# Nanobody design against a bacterial stress responsive A/B barrel domain protein

Target, the stress responsive A/B barrel domain protein: MVNHIVLLKVRANVRPEVVEGLFGELEALRDKIPGITSFTGGPYSGPEGINKGFTHGFIMRFSDAGARDVYMDHPEHEVVKVRLREVLEAGPESLVAFDFEG

Starting nanobody, numbered sequentially along the chain: QVQLVESGGGLVQPGRSLRLSCAASGYTLSDDRDAWYRQAPGKQRELVASISVTGKLKYADSVKGRFTISRDNGKNTVYLQMNSLKPEDTAVYYCNVFIWDYWGQGTQVTVSS

Computed backbone of the complex, before any changes:
Amino acid sequence: MVNHIVLLKVRANVRPEVVEGLFGELEALRDKIPGITSFTGGPYSGPEGINKGFTHGFIMRFSDAGARDVYMDHPEHEVVKVRLREVLEAGPESLVAFDFEG
Amino acid sequence: QVQLVESGGGLVQPGRSLRLSCAASGYTLSDDRDAWYRQAPGKQRELVASISVTGKLKYADSVKGRFTISRDNGKNTVYLQMNSLKPEDTAVYYCNVFIWDYWGQGTQVTVSS
């Protein structure tokens, strides 16, 4: 199992339903890309306030590293990633990914 | 701030080789699909070669067997090795990344006797 964690800095003027729609598109990739075993995501809701400006996050899980690599290059994933970029704060620091096995 | 800086262009005779480099700052090239494009005067910009996040390569038919794209993650640099150069390869060559759509300023390659 591979856990793919992504944190996002969504611009303040973006309505919540836009992000919900994009997360729905990410979840729907389970029907288009083999080896995605689970998806969950949502807005930051922690009590500590140490989110470092990241407003949303998701976890996508894969059966193995091979499945994660297929996802990384998949055209359907790249389309959604471009759409995510359009709602993020400017620059590549608005998206961070952290992968680990387990 | 993101910068992509191309280098290695120049004037060469047909049949010779050049190696182009695109060094990135403020951006990790291995997190994106990286590409070389070229544009000759009066023509549309065209894809020459690309390298995916996982290292899969793609080439325009006109350059297959002559050009090689590669990426050095330790140097955060993407290369285009251009062998057996022809006058038709004369163009400004640009480095690009797909997701964030950043472009360099370009480097001129001129192939003539």
């Amino acid at each position: 199992m591979v856990n793919h964690i992504v944190l996002l800095k969504v611009r303040a003027n973006v309505r919540p339903e836009v992000v919900e729609g994009l997360f729905g598109e990410l979840e729907a990739l389970r029907d288009k890309i083999p080896g995605i075993t689970s998806f969950t995501g949502g807005p930051y809701s922690g009590p500590e306030g140490i989110n470092k400006g990241f407003t949303h996050g998701f976890i996508m899980r894969f059966s193995d590293a091979g499945a994660r690599d297929v996802y990384m290059d998949h055209p359907e994933h790249e389309v959604v990633k471009v759409r995510l970029r359009e709602v993020l704060e400017a620059g590549p620091e608005s998206l961070v990914a952290f992968d680990f096995e387990g | 701030q993101v910068q992509l800086v191309e280098s290695g262009g120049g004037l060469v005779q047909p049949g010779r080789s050049l190696r182009l480099s695109c060094a990135a700052s403020g951006y990790t090239l291995s997190d994106d699909r990286d590409a070389w494009y070229r544009q000759a005067p009066g023509k549309q910009r065209e894809l020459v070669a690309s390298i995916s996040v996982t290292g899969k390569l793609k080439y325009a038919d006109s350059v297959k067997g002559r050009f090689t794209i590669s990426r050095d993650n330790g140097k955060n640099t993407v290369y285009l090795q251009m062998n057996s150069l022809k006058p038709e390869d004369t163009a400004v060559y640009y480095c690009n990344v797909f997701i964030w759509d950043y472009w360099g300023q370009g480097t001129q390659v001129t192939v003539s006797s």

All structures and binding effects here are computed, not measured.

## Y27M+I99D

For Y27M+I99D, predicted binding is far lower, and the nanobody has no reliable pose. In the starting design, Y27 in CDR1 rests on target P92, while I99 in CDR3 packs against target K81 and hydrogen-bonds through its backbone to R85. Aspartate might seem suited to those basic neighbors, but it gives up the greasy surface that can lie along a lysine's stem. Either swap could be responsible.

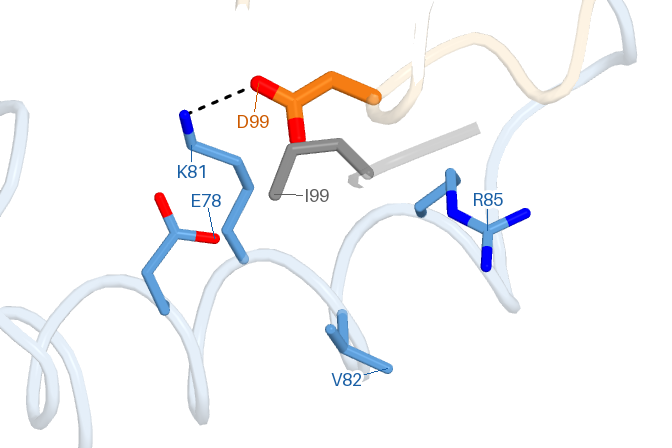
Binder I99D beside target E78, K81, V82 and R85, with the old side chain gray, the new one orange and target residues blue. These views use one predicted model apiece and draw its polar contacts as dashes; only those that persist from model to model count as bonds in the text.

## R33T+T54F

Introduced into the starting design, R33T+T54F produces a large predicted loss, with no dependable placement. R33 in CDR1 forms a salt bridge with target E78, which a short, neutral threonine cannot replace. T54 in CDR2 packs on target D69 and D73 and hydrogen-bonds to the latter, and a phenyl ring may be too bulky for that acidic helical surface.

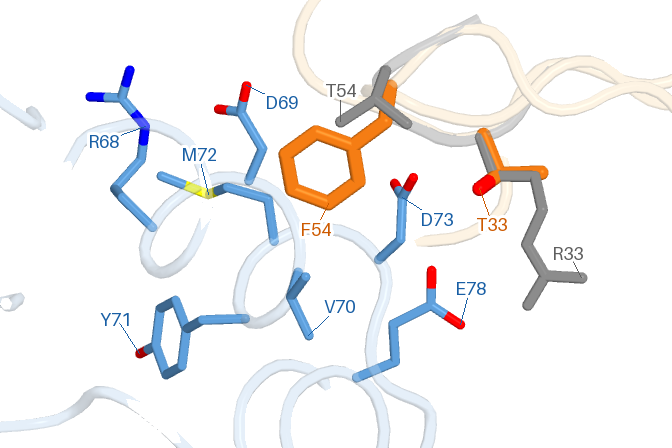
R33T+T54F laid onto the starting pose, near target D69, M72, D73 and E78.

## S52K+Y102Q

When it comes to S52K+Y102Q, modeled binding gets much worse and the docking becomes uncertain. S52 in CDR2 hydrogen-bonds to target D73, whereas Y102 in CDR3 only grazes target G91 and P92. Lysine complements the aspartate's charge but may be too long to fit where serine sits.

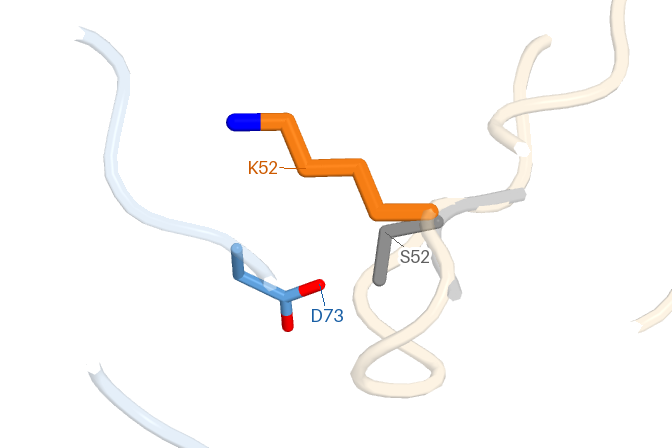
S52K laid onto the starting pose, beside target D73.

## Y27K+W100Y

Under Y27K+W100Y, the interface is expected to become much weaker, and no convincing pose emerges. W100 in CDR3 spreads across target R85, L88, G91 and P92, and tyrosine's smaller ring probably covers that patch less well. Lysine at binder position 27 also removes the other ring lying against P92.

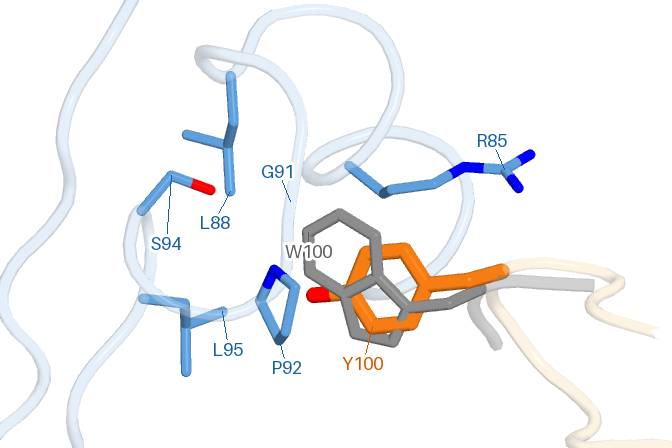
W100Y laid onto the starting pose, near target R85, L88, G91 and P92.

## Y27R+T54S

When Y27R+T54S is modeled, the complex is strongly destabilized and has no settled arrangement. Serine keeps the hydroxyl that T54 offers target D73, losing only a methyl group. Trading the ring on target P92 for a charged, flexible arginine is the more drastic change, so I suspect it more.

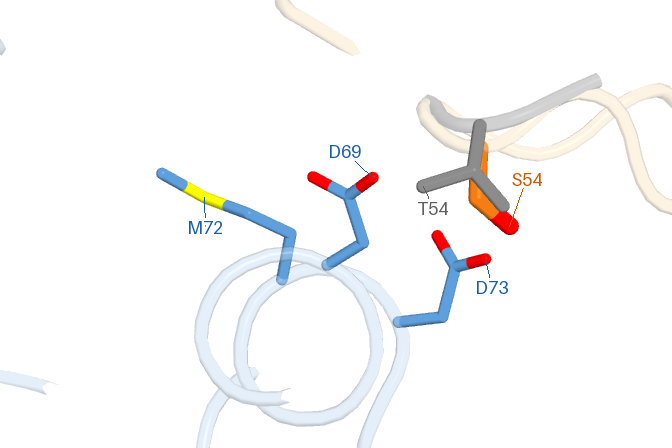
T54S laid onto the starting pose, near target D69, M72 and D73.

## S52G+I99L

For S52G+I99L, predicted binding is higher. L99 keeps the packing on target K81 and the backbone hydrogen bond to R85. G52 gives up serine's hydrogen bond and hardly reaches target D73, but the backbone of binder V53 now bonds to that aspartate. Removing the side chain may let CDR2 settle against the helix, though leucine could also contribute. Both swaps carry forward into the best design so far.

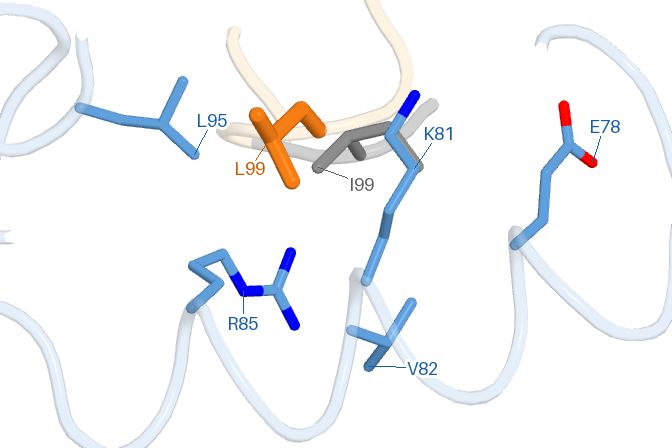
I99L near target E78, K81, V82 and R85.

## G26Y+Y102R

Added to the best design so far, G26Y+Y102R produces a loss in predicted binding. Y26 in CDR1 merely brushes target P92, as glycine did, so the extra bulk buys little. Meanwhile Y102, which packs on P92 in the best design so far, becomes an arginine with no persistent contact. Losing that ring against the proline is a plausible cost.

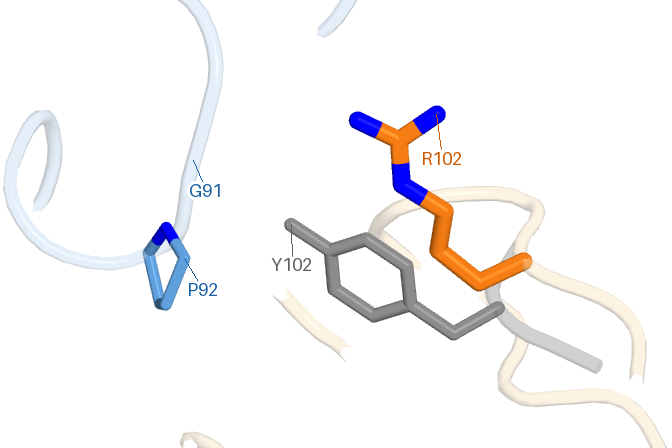
Y102R near target G91 and P92.

## G52R+W100Y

With G52R+W100Y, computed binding gets much worse, leaving no trustworthy pose. Arginine puts a long side chain where glycine may be letting CDR2 approach target D73. Tyrosine shrinks the ring that covers target R85, L88, A90, G91 and P92. Both ends of the interface change, so I cannot apportion the damage.

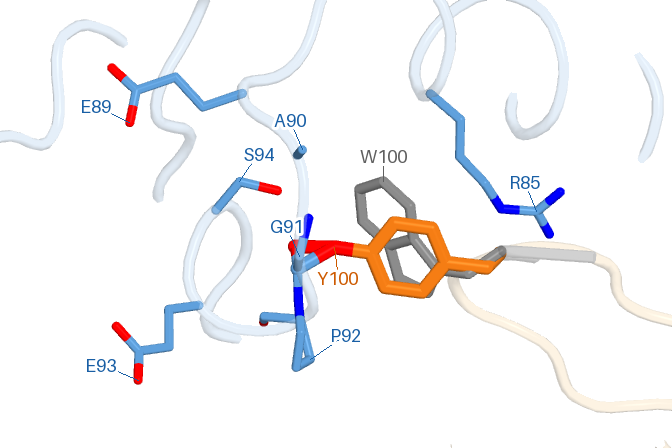
W100Y near target R85, A90, G91 and P92.

## V53R+K56H

Under V53R+K56H, the predicted interface becomes much weaker, although the nanobody still docks. In CDR2, R53 keeps the backbone bond to target D73 and adds packing on M72, while H56 packs on D73 as lysine did. Binder F98 even gains packing on target K81 and a backbone bond to R85. These contacts do not explain the loss.

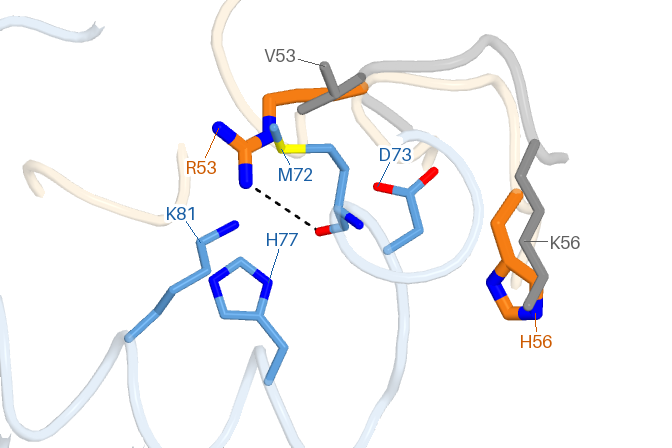
V53R+K56H near target M72, D73, H77 and K81.

## R33V+G52R

When R33V+G52R is modeled, the complex is badly destabilized and its geometry is unresolved. Valine cannot make the salt bridge to target E78. The new arginine at binder position 52 restores the net charge, but apparently cannot stand in for R33 and may crowd target D73.

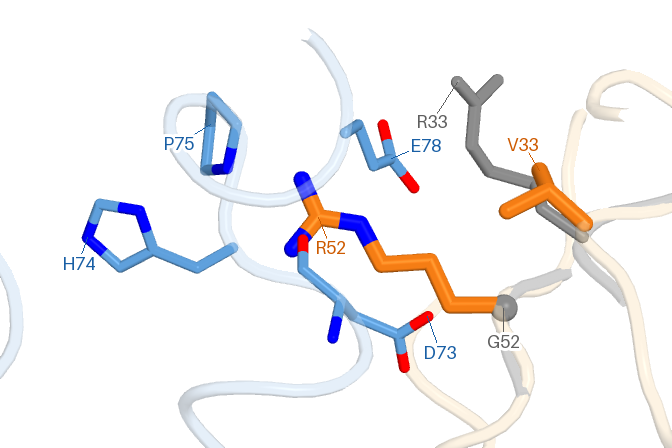
R33V+G52R laid onto the earlier design's pose, near target D73, H74, P75 and E78.

## Y27F+D101E

For Y27F+D101E, predicted binding is lower. F27 still packs on target P92. In CDR3, D101 scarcely reaches target R85, whereas the longer E101 packs on it and forms a salt bridge. Binder R33 adds a salt bridge to target D73 and packing on E78, and F98 gains a backbone bond to R85. The contacts look richer and leave the decline unexplained.

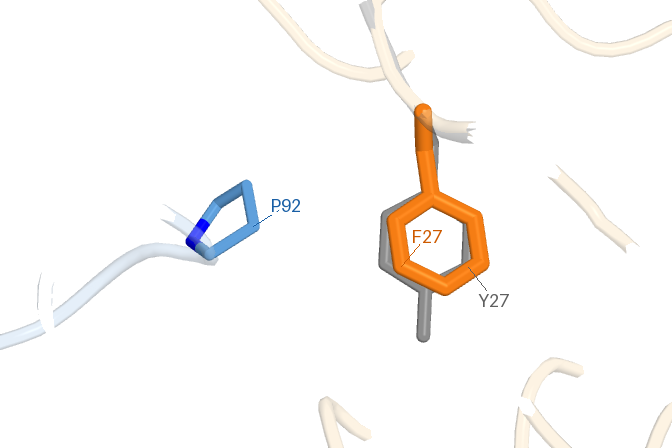
Y27F beside target P92.

## Y27M+G52K

Introduced into the best design so far, Y27M+G52K produces a steep predicted loss, with no clear binding mode. Methionine is hydrophobic but offers target P92 no flat face, and lysine again puts bulk beside target D73. Each substitution has already appeared in a much poorer design, though never alone.

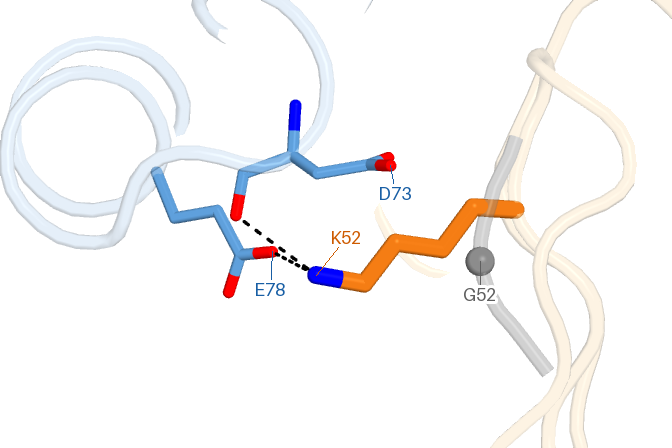
G52K near target D73 and E78.

## V53R+W100Y

As for V53R+W100Y, modeled binding gets far worse and no reliable pose remains. V53 bonds to target D73 through its backbone, which arginine managed too in the poor but docked V53R+K56H design. That comparison suggests that losing tryptophan's broad cover, from target R85 to P92, is what unseats the nanobody here.

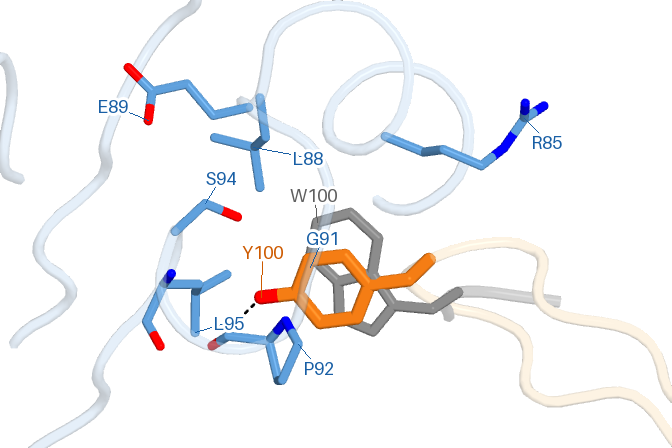
W100Y near target R85, L88, G91 and P92.

## G52S+K58T

Under G52S+K58T, the interface is expected to become weaker. The restored serine hydrogen-bonds to target D73 again, but binder V53 and T54 both lose their backbone bonds to it. Position 58 in CDR2 makes no lasting contact as either lysine or threonine. Serine seems to engage the aspartate at the expense of the neighboring main chain.

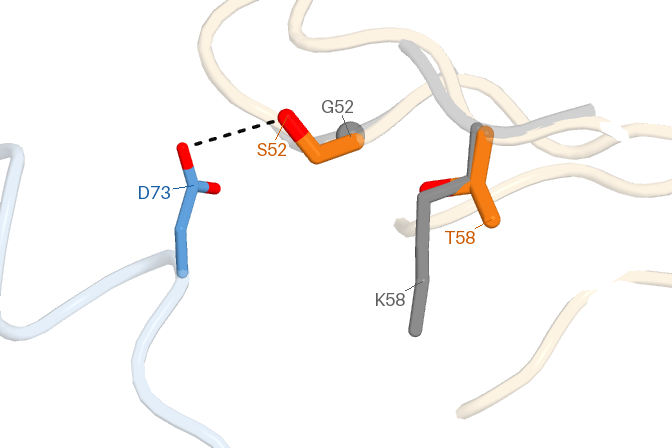
G52S+K58T with target D73.

## G52S+K58E

When G52S+K58E is modeled, the complex is destabilized. Binder E58 makes no persistent target contact either, while S52 again bonds to target D73 and V53 again loses its backbone bond. Seeing the same exchange with different residues at 58 strengthens the case for glycine at 52, although losing K58 could matter indirectly.

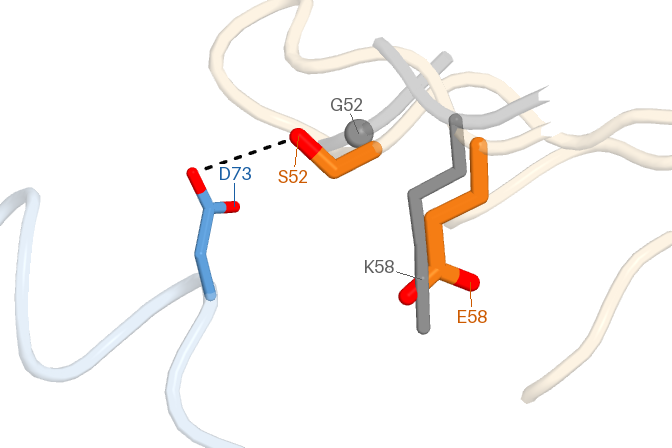
G52S+K58E with target D73.

## R33Q+G55R

For R33Q+G55R, predicted binding is far lower, and the nanobody cannot be placed reliably. Glutamine can hydrogen-bond but lacks the charge for a salt bridge to target E78. G55 in CDR2 sits at the edge of contact with target D73, and arginine there may disturb a turn that relies on glycine's flexibility.

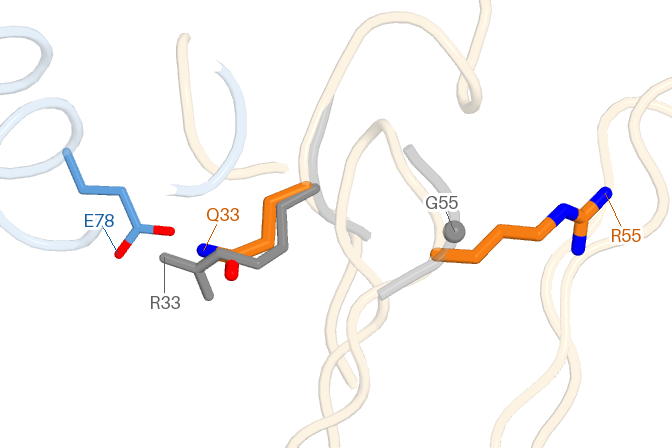
R33Q+G55R with target E78.

## F98Y+W100N

Added to the best design so far, F98Y+W100N produces a large loss in computed binding, with no credible pose. F98 in CDR3 packs on target E78 and V82, where an added hydroxyl may be hard to accommodate. Asparagine is the more radical swap, replacing the broad ring across target R85, L88 and P92 with a small polar group.

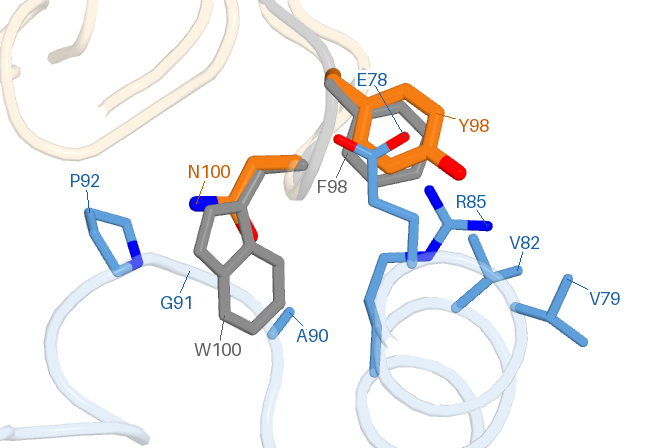
F98Y+W100N laid onto the earlier design's pose, near target E78, V82, R85 and P92.

## T54A+K56S

When it comes to T54A+K56S, predicted binding gets better. A54 loses threonine's side-chain hydrogen bond to target D73 but keeps its backbone bond and its packing on D69. Where K56 only packed on D73, S56 also bonds to it through both side chain and backbone. Binder G55 gains a backbone bond to D73, and L99 gains packing on target R85. Smaller residues appear to let CDR2 wrap around the aspartate, though neither swap is tested alone. Both are kept.

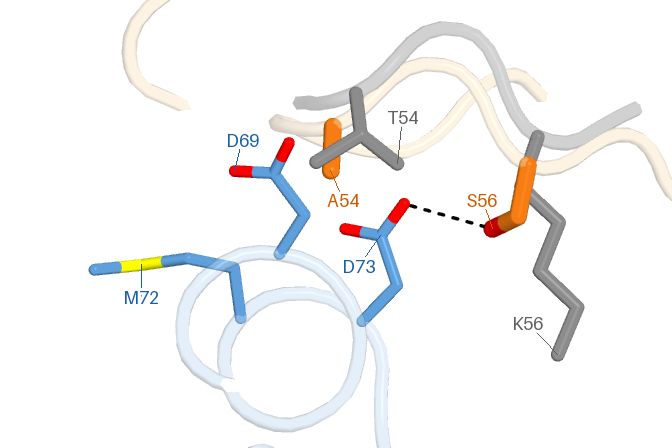
T54A+K56S near target D69, M72 and D73.

## S52G+T54A+K56S+I99L

The best design overall carries these four swaps. It is predicted to bind far better than the start, with moderate confidence in its modeled interface.

Final nanobody: QVQLVESGGGLVQPGRSLRLSCAASGYTLSDDRDAWYRQAPGKQRELVASIGVAGSLKYADSVKGRFTISRDNGKNTVYLQMNSLKPEDTAVYYCNVFLWDYWGQGTQVTVSS

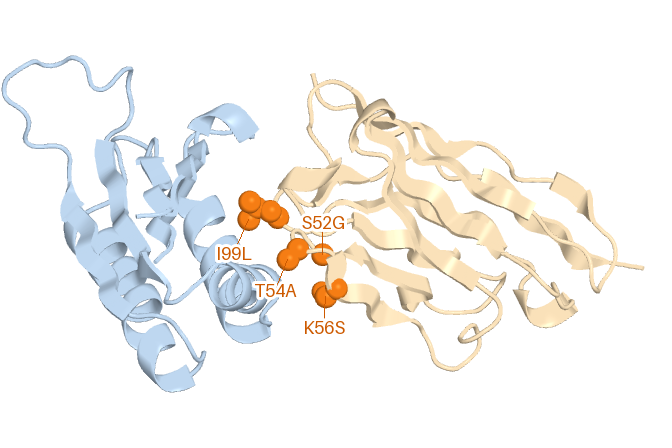
The final complex, with the target pale blue, the binder pale orange and side chains that differ from the start as orange spheres.

## What this target wants

Since every design pairs its swaps, preferences at single positions are inferences. Around target D73, the predictions favor a compact CDR2, with G52, V53, A54, G55 and S56 letting the backbone and a serine hydroxyl hydrogen-bond to the aspartate. Binder V53 and A54 also pack on target M72 and D69. The acidic surface is no invitation to add long basic residues, as every design introducing one at 52, 53 or 55 fares much worse. The charge to keep is binder R33, paired with target E78.

Elsewhere the predictions favor nonpolar packing: binder F98 on target E78 and V82, leucine at 99 along K81 and R85, W100 across R85, L88, G91 and P92, and Y27 on P92. They argue against shrinking W100, removing the ring at 27, or placing charged residues at 99 or 102. Extra contacts alone, even new salt bridges, do not guarantee better predicted binding.